The target was an ABM domain-containing protein: MKEPFYIMAIRPPVIEAIQPFTEYVQANEPGCLHYQMFQPADAEPGNGAIIFIEQWKDMEALEQHRAGEQYRALMARAKNEGLLTGPPDVKVLQPVGGFGPR

The starting design was a 90-residue minibinder: MKRRRRRDEEEEERDLLLLRQYMINAIDTLEYKLIAYEDGDPDSREKVREAIEEAKEQLREEFRKHPASKRFQPLFERIISRLEEELRKR

In silico complex, binder last:
């Protein structure tokens, strides 16, 4: 069974490089079906967690993303800025209803 | 008969969903330990190597518990090989 799946990832505040990274993903990773970041509107300045909602074609696509140089460079930068305190908080999401943007 | 197949398919789907989460979390934990690895520190290298071996054992047990998940084992092995290569380069 190779049905696409969703994850939610909660990560520490990321560096300014995240927008170019998302543009890279959109242009170069067709196995990424949805990739969007949110931050709670009431987040404390400089301390707001970033919530990623992602949809991947299969586990192979997610691995290719995680193994890519751009992802690893972003993670190395986050480490050098003291932002990594552990593995990301990742949950695989089961769809239960609703619809996407009109 | 069709109801048994539908129920089996739903059970398999839940098992695969849970396995995906196990694999992702296990791999993310190993990647974090590798990122946190201090270059040139033999103790740090040994701790990461031991974590990789422990993850292989734990995931091998999860694959045994969920026979439908055995098809993910080649992907897991490729991921582990990538992490081992990254450790070797350090």
């Amino acid at each position: 069974m190779k049905e696409p799946f969703y994850i939610m990832a909660i990560r520490p505040p990321v560096i300014e490089a995240i927008q170019p990274f998302t543009e890279y993903v959109q242009a170069n990773e067709p196995g990424c079906l949805h990739y969007q970041m949110f931050q709670p509107a009431d987040a404390e300045p400089g301390n707001g967690a970033i919530i990623f909602i992602e949809q991947w074609k299969d586990m192979e696509a997610l691995e290719q993303h995680r193994a890519g140089e751009q992802y690893r460079a972003l993670m190395a930068r986050a480490k050098n800025e003291g932002l990594l305190t552990g593995p990301p908080d990742v949950k695989v999401l089961q769809p239960v209803g609703g619809f996407g943007p009109r | 008969m069709k109801r048994r197949r539908r129920r089996d398919e739903e059970e398999e789907e839940r098992d695969l969903l849970l396995l995906r989460q196990y694999m992702i979390n296990a791999i993310d934990t190993l990647e974090y330990k590798l990122i946190a690895y201090e270059d040139g520190d033999p103790d740090s290298r040994e701790k990461v190597r031991e974590a990789i071996e422990e993850a292989k054992e734990q995931l091998r047990e999860e694959f045994r518990k969920h026979p439908a998940s055995k098809r993910f084992q080649p992907l897991f092995e490729r991921i582990i090989s990538r992490l081992e290569e990254e450790l070797r380069k350090r």

The site combined a largely nonpolar surface, including target F5, M59, M75, V90, V92 and the L84–P88 loop, with the charged helical residues E60, E63, R66 and R72. Binder helix 1 covered most of the nonpolar surface, while helix 3 faced most of the charges. All structures and outcomes here were computed rather than measured, and real binding may differ. Each step was compared with the working design, the best so far, and its mutations were kept only if they improved on it.

In the D28→V + E31→A variant, predicted recognition of the target was far poorer than in the starting design. Binder D28 had formed a salt bridge with target R66 and rested against P88, while binder E31 had lain near the like-charged target E63. The variant could not be placed reliably. Losing the bridge may have outweighed any relief from repulsion, although neither mutation was tested alone.

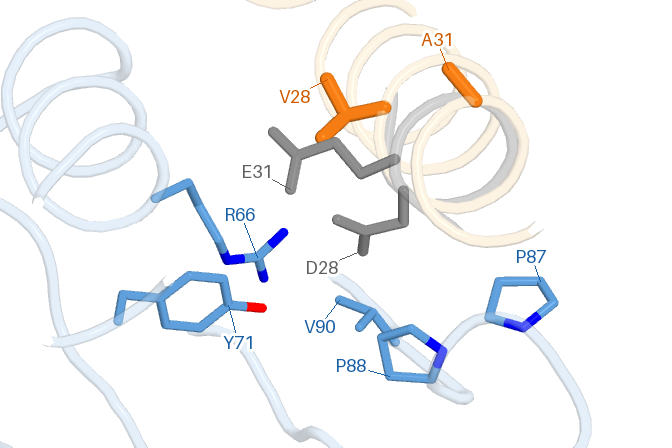
D28→V + E31→A laid onto the earlier pose, with old side chains gray, new ones orange, and target R66, Y71, P87, P88 and V90 blue. Throughout, dashed lines are the polar contacts of just the one model drawn; the text counts only contacts that most of the models share.

Swapping in F72→M + R78→Y gave a weaker predicted binder. Binder M72 reached target M1, where phenylalanine had made no lasting contact, but binder Y78 gave up the salt bridge to target E60 and found no new partner. A neutral ring probably suited this acidic patch less well than arginine.

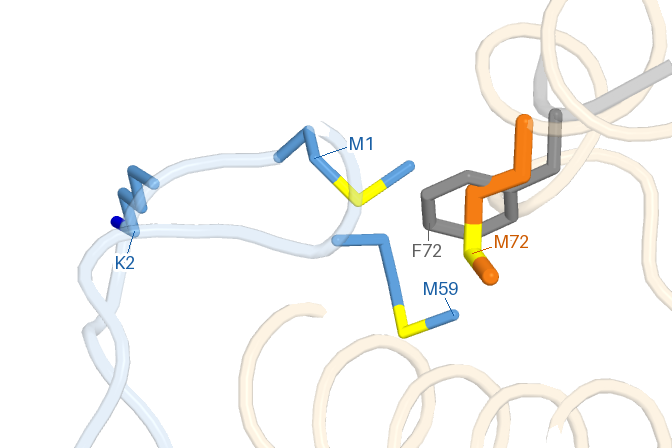
F72→M with target M1, K2 and M59.

Following Q21→I + T29→S, modelled binding was essentially unchanged. Binder I21 still lay against target V92, but lacked the glutamine's hydrogen bond to that backbone and its contact with target K91. Binder S29 lost a marginal contact with target P87. A new hydrogen bond from binder Y32 to the target G86 backbone may have compensated.

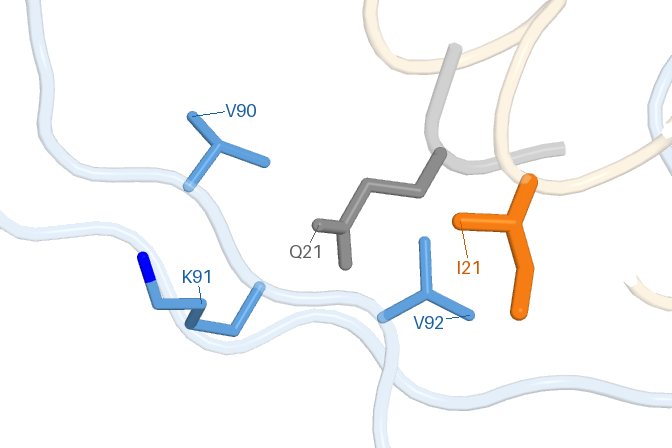
Q21→I with target V90, K91 and V92.

In the Y32→L + L75→E variant, recognition was predicted to be far poorer, and no dependable binding geometry emerged. Binder Y32 had stretched along target L84–P87, and binder L75 had sat against target M59, E60 and E63. Leucine offered the loop less surface, and glutamate would have put a negative charge beside acidic residues, so either could have been responsible.

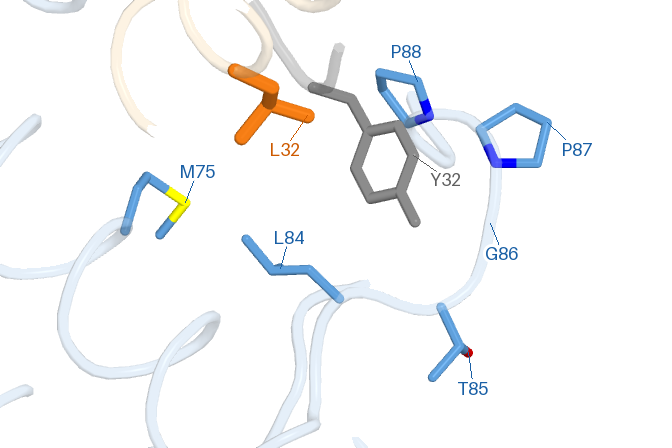
Y32→L with target M75 and L84–P88.

Introducing L17→R + Q21→W + E86→W weakened predicted binding. Binder R17 lost the contact with target Q94, and binder W21 touched target V92 without hydrogen bonding to its backbone. Binder W86 lay against target R72 in place of a salt bridge. The large rings apparently did not make up for what was removed.

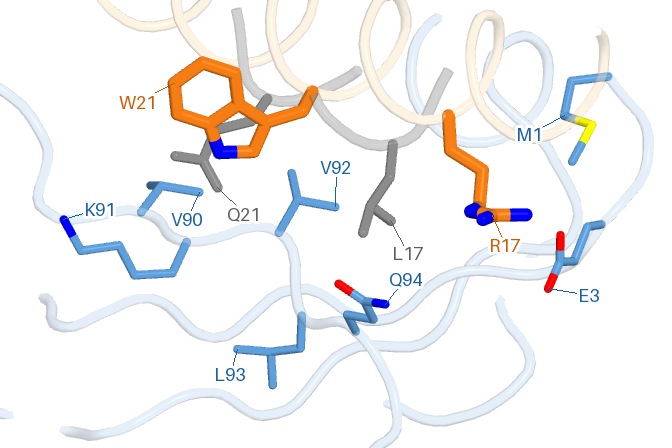
Q21→W + L17→R with target M1, E3 and V90–Q94.

After Y32→Q + E86→D, the modelled complex showed impaired binding. Binder D86 preserved the salt bridge to target R72, whereas binder Q32 met target G86–P88 and no longer reached L84 or T85. Loss of the broad aromatic face against this loop seemed the likelier cause.

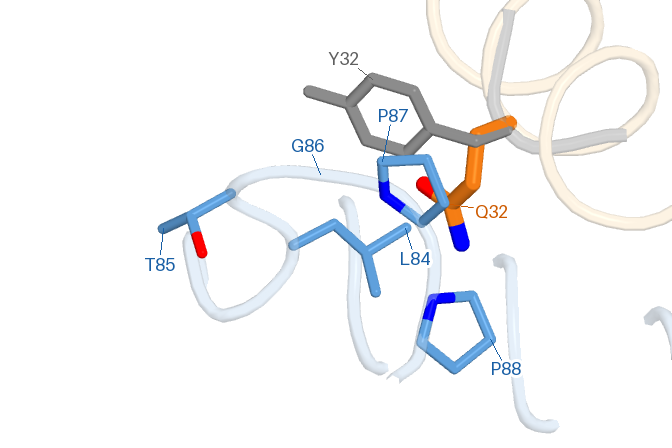
Y32→Q with target L84–P88.

In the I35→Q + E86→D variant, predicted recognition roughly equalled that of the working design. Binder Q35 retained a backbone hydrogen bond to target K79 but lost the isoleucine's packing against M75 and K79, and binder D86 again paired with target R72. An added hydrogen bond from binder Q21 to the target V90 backbone may have offset the lost packing.

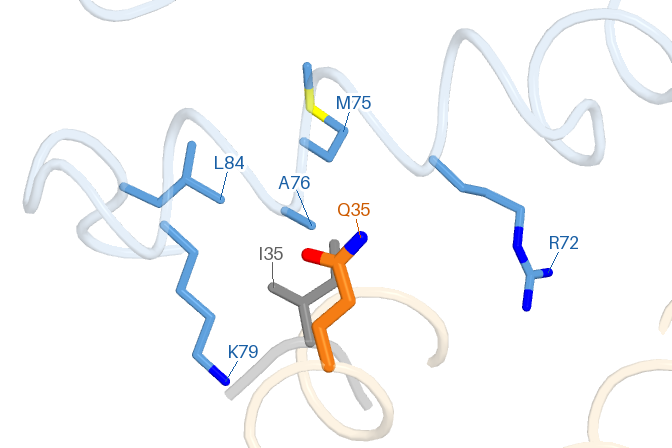
I35→Q with target R72, M75, A76, K79 and L84.

Swapping in R20→L + I79→L left predicted affinity about the same. Binder L20 kept the contacts with target F5 and M59 and added M1 and V92, while binder L79 extended from target E63 to R66 and A67. However, binder M23 and I24 left target M59, and binder R78 lost its bridge to target E60, so gains and losses may have cancelled.

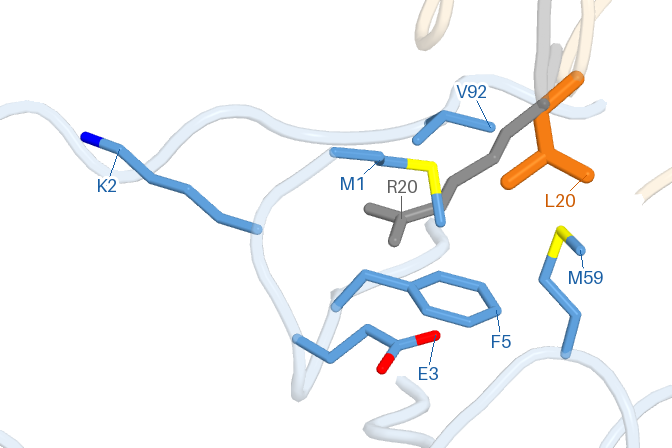
R20→L with target residues including M1, F5, M59 and V92.

Following L19→V + I35→L, predicted binding improved, and both mutations entered the working design. Binder L35 kept the isoleucine's packing against target M75 and K79 and also reached A76, while binder position 19 had no stable contact before or after. Leucine, which branches farther from the backbone, may have fitted the target helix better, but its effect was not isolated.

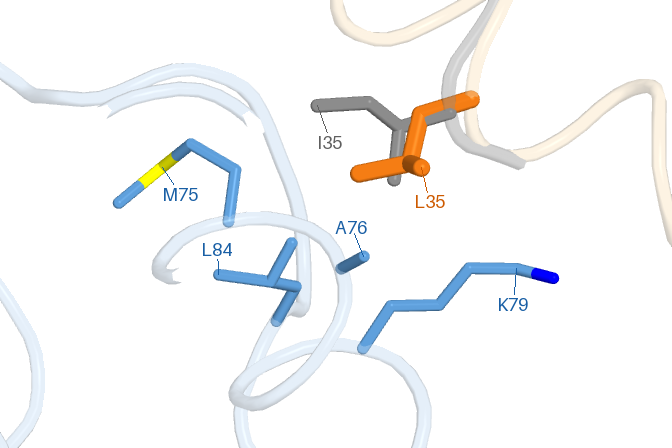
I35→L with target M75, A76, K79 and L84.

In the A36→M + E86→D + R90→K variant, computed recognition improved, and all three mutations were kept. Binder A36 had only grazed target K79, whereas the longer methionine packed against it, and binder L35 gained a backbone hydrogen bond to the same lysine. Binder D86 maintained the bridge to target R72, and position 90 of the binder stayed unengaged. A closer fit around the lysine was a plausible explanation.

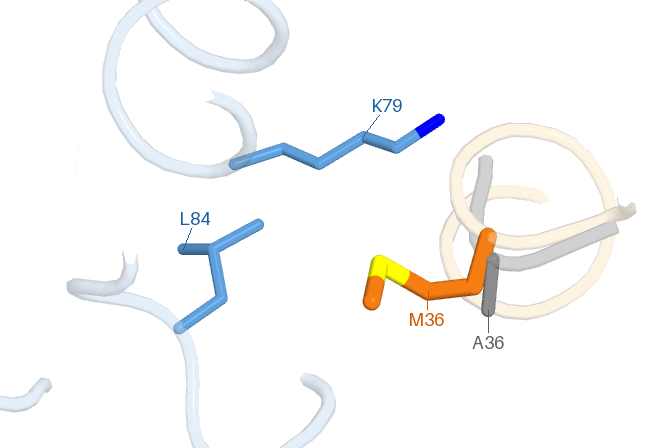
A36→M with target K79 and L84.

Introducing I27→D + L75→V produced a stronger predicted binder, which became the working design. Binder I27 had lacked a steady partner, while aspartate brought a complementary charge just within reach of target R66. The smaller binder V75 still met target M59, E60 and E63, and binder R78 gained a salt bridge to target E63. Better charge pairing may have contributed.

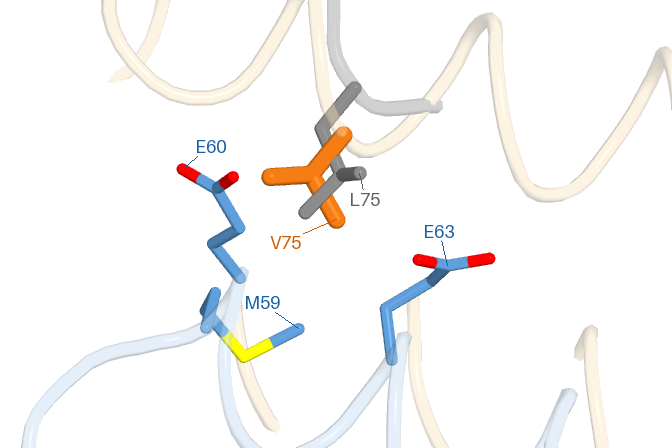
L75→V with target M59, E60 and E63.

After E13→R + R20→I, modelled binding was about the same. Binder E13 had only brushed target K2, whereas arginine contacted target M1, formed a salt bridge with E3 and hydrogen bonded to the P4 backbone. Binder I20 still met target F5 and M59 but lost a hydrogen bond to the K2 backbone. The added contacts near the target's N-terminus thus came with no net gain.

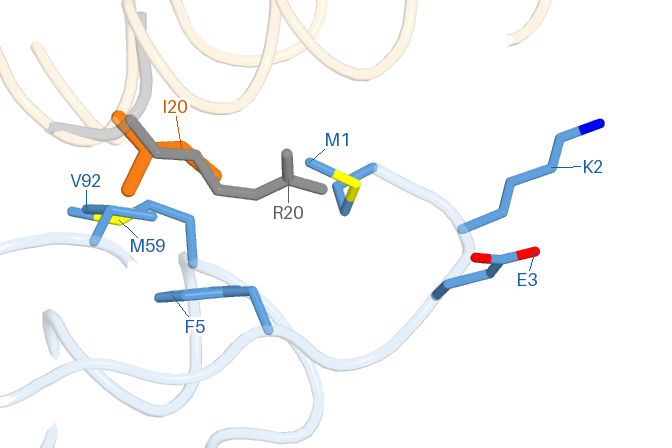
R20→I with target M1–E3, F5, M59 and V92.

In the L16→I + R20→I variant, predicted recognition was far poorer, with no reliable placement on the target. Binder R20 had engaged target K2, F5 and M59, while binder L16 had made no lasting contact. Because R20→I had been tolerated alongside E13→R, the contacts did not explain this result. Two added β-branched residues may have destabilized helix 1.

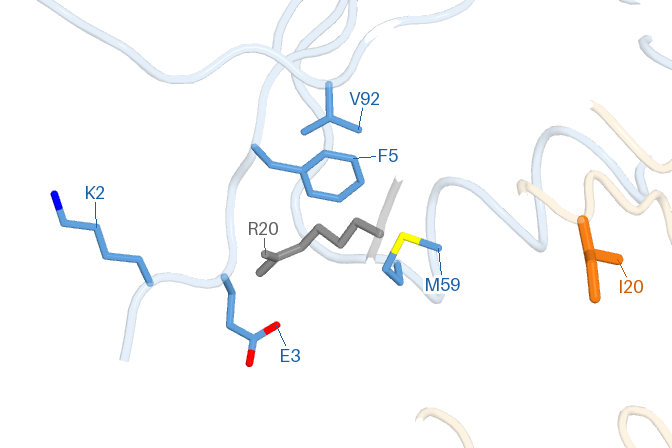
R20→I laid onto the earlier pose, with target K2, E3, F5, M59 and V92.

Swapping in D27→E + R78→E left a weaker predicted binder. Binder D27 had lain at the edge of target R66, but the longer glutamate approached the like-charged target E63. Binder E78 lost the arginine's salt bridge to that same residue and scarcely reached it. Both mutations probably worsened the charge match with the acidic patch.

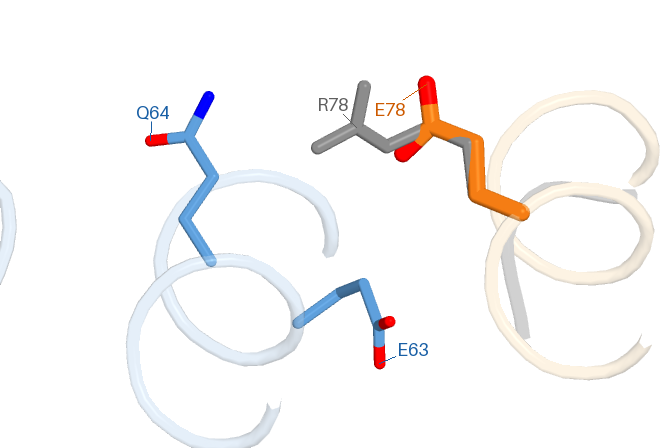
R78→E with target E63 and Q64.

Following R64→E + L83→H, the complex showed improved predicted binding, and both mutations were carried forward. Neither binder position, in helices 2 and 3 respectively, made steady target contact before or after, so the effect was presumably indirect. Elsewhere, binder D27 formed a salt bridge with target R66, and binder E31 and Q21 hydrogen bonded to target Y71 and the V90 backbone, respectively. Binder M36 no longer lay against target K79.

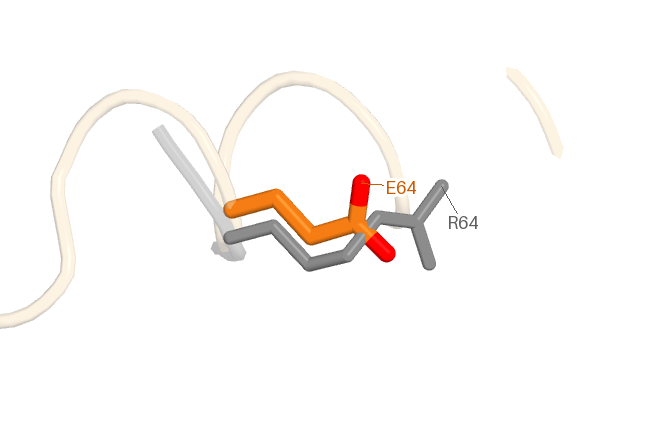
R64→E, with no target residue near enough to be drawn.

In the R78→Q + R82→A variant, computed recognition was poorer. Binder R78 had formed salt bridges with target E60 and E63, and binder R82 had paired with target E63 while lying along R66 and A67. Glutamine made only glancing contact and alanine none that persisted, suggesting that this patch favored long, positive side chains.

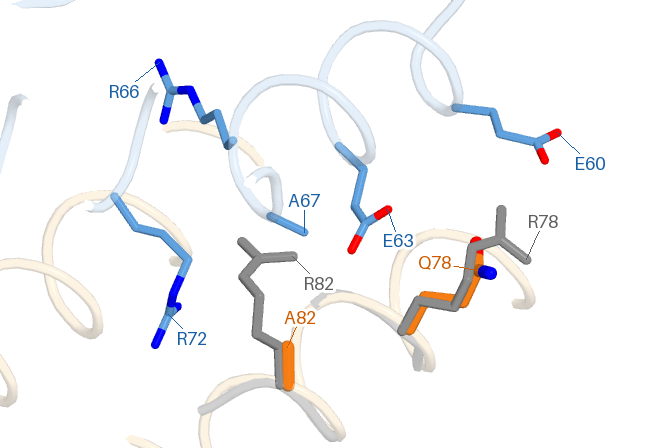
R78→Q + R82→A with target E60, E63, R66, A67 and R72.

Introducing T29→L + E31→V gave a binder predicted to be about equally good. Binder L29 turned a marginal contact with target P87 into firmer packing. Binder V31 lost the glutamate's hydrogen bond and packing with target Y71 and only skimmed M75. One change may have balanced the other.

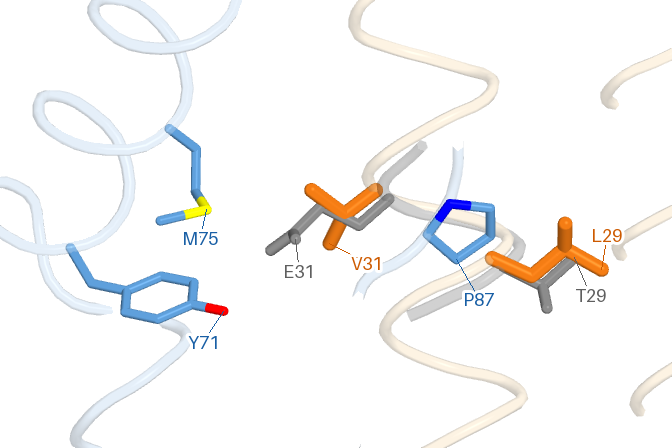
T29→L + E31→V with target Y71, M75 and P87.

After L35→P + R82→I, modelled binding was severely impaired. Binder P35 lost the packing against target M75 and L84 and the backbone hydrogen bond to K79, and nearby binder E31 disengaged from target Y71 and M75. Binder I82 touched only target A67, without the bridge to E63. Proline, which lacks an amide hydrogen, may have distorted helix 1 and compounded the lost charge pairing.

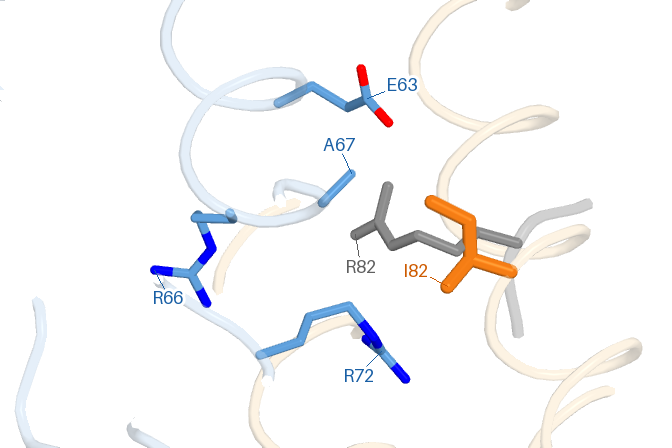
R82→I with target E63, R66, A67 and R72.

The best design carried L19→V + I27→D + I35→L + A36→M + R64→E + L75→V + L83→H + E86→D + R90→K and was predicted to bind far better than the starting design.

Its sequence was: MKRRRRRDEEEEERDLLLVRQYMINADDTLEYKLLMYEDGDPDSREKVREAIEEAKEQLREEFEKHPASKRFQPVFERIISRHEEDLRKK

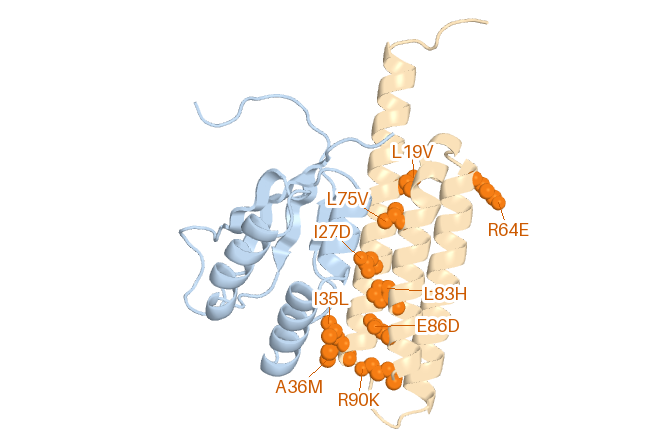
The whole final complex, with the target pale blue, the binder pale orange, and side chains that differ from the start as orange spheres.

Overall, the predictions favored a helix 1 that laid nonpolar side chains across the target: binder M23 and I24 at target M59, an aromatic Y32 along the target's L84–P87 loop, and leucine at binder position 35 against target M75 and L84. Acidic binder residues 27 and 28 paired with target R66. Binder Q21 and E31 supplied hydrogen bonds to the target's V90–V92 strand and Y71, although these positions, like binder R20, tolerated nonpolar replacements in some combinations.

On helix 3, the predictions favored a compact nonpolar residue at position 75, arginines at 78 and 82 facing target E60 and E63, and an acid at 86 facing target R72. They disfavored variants that put new negative charge beside the target's acidic patch, removed binder D28, Y32, R78 or R82, or placed proline at 35 or isoleucines at both 16 and 20 in helix 1. Because every step combined mutations, these preferences for individual positions remained inferences.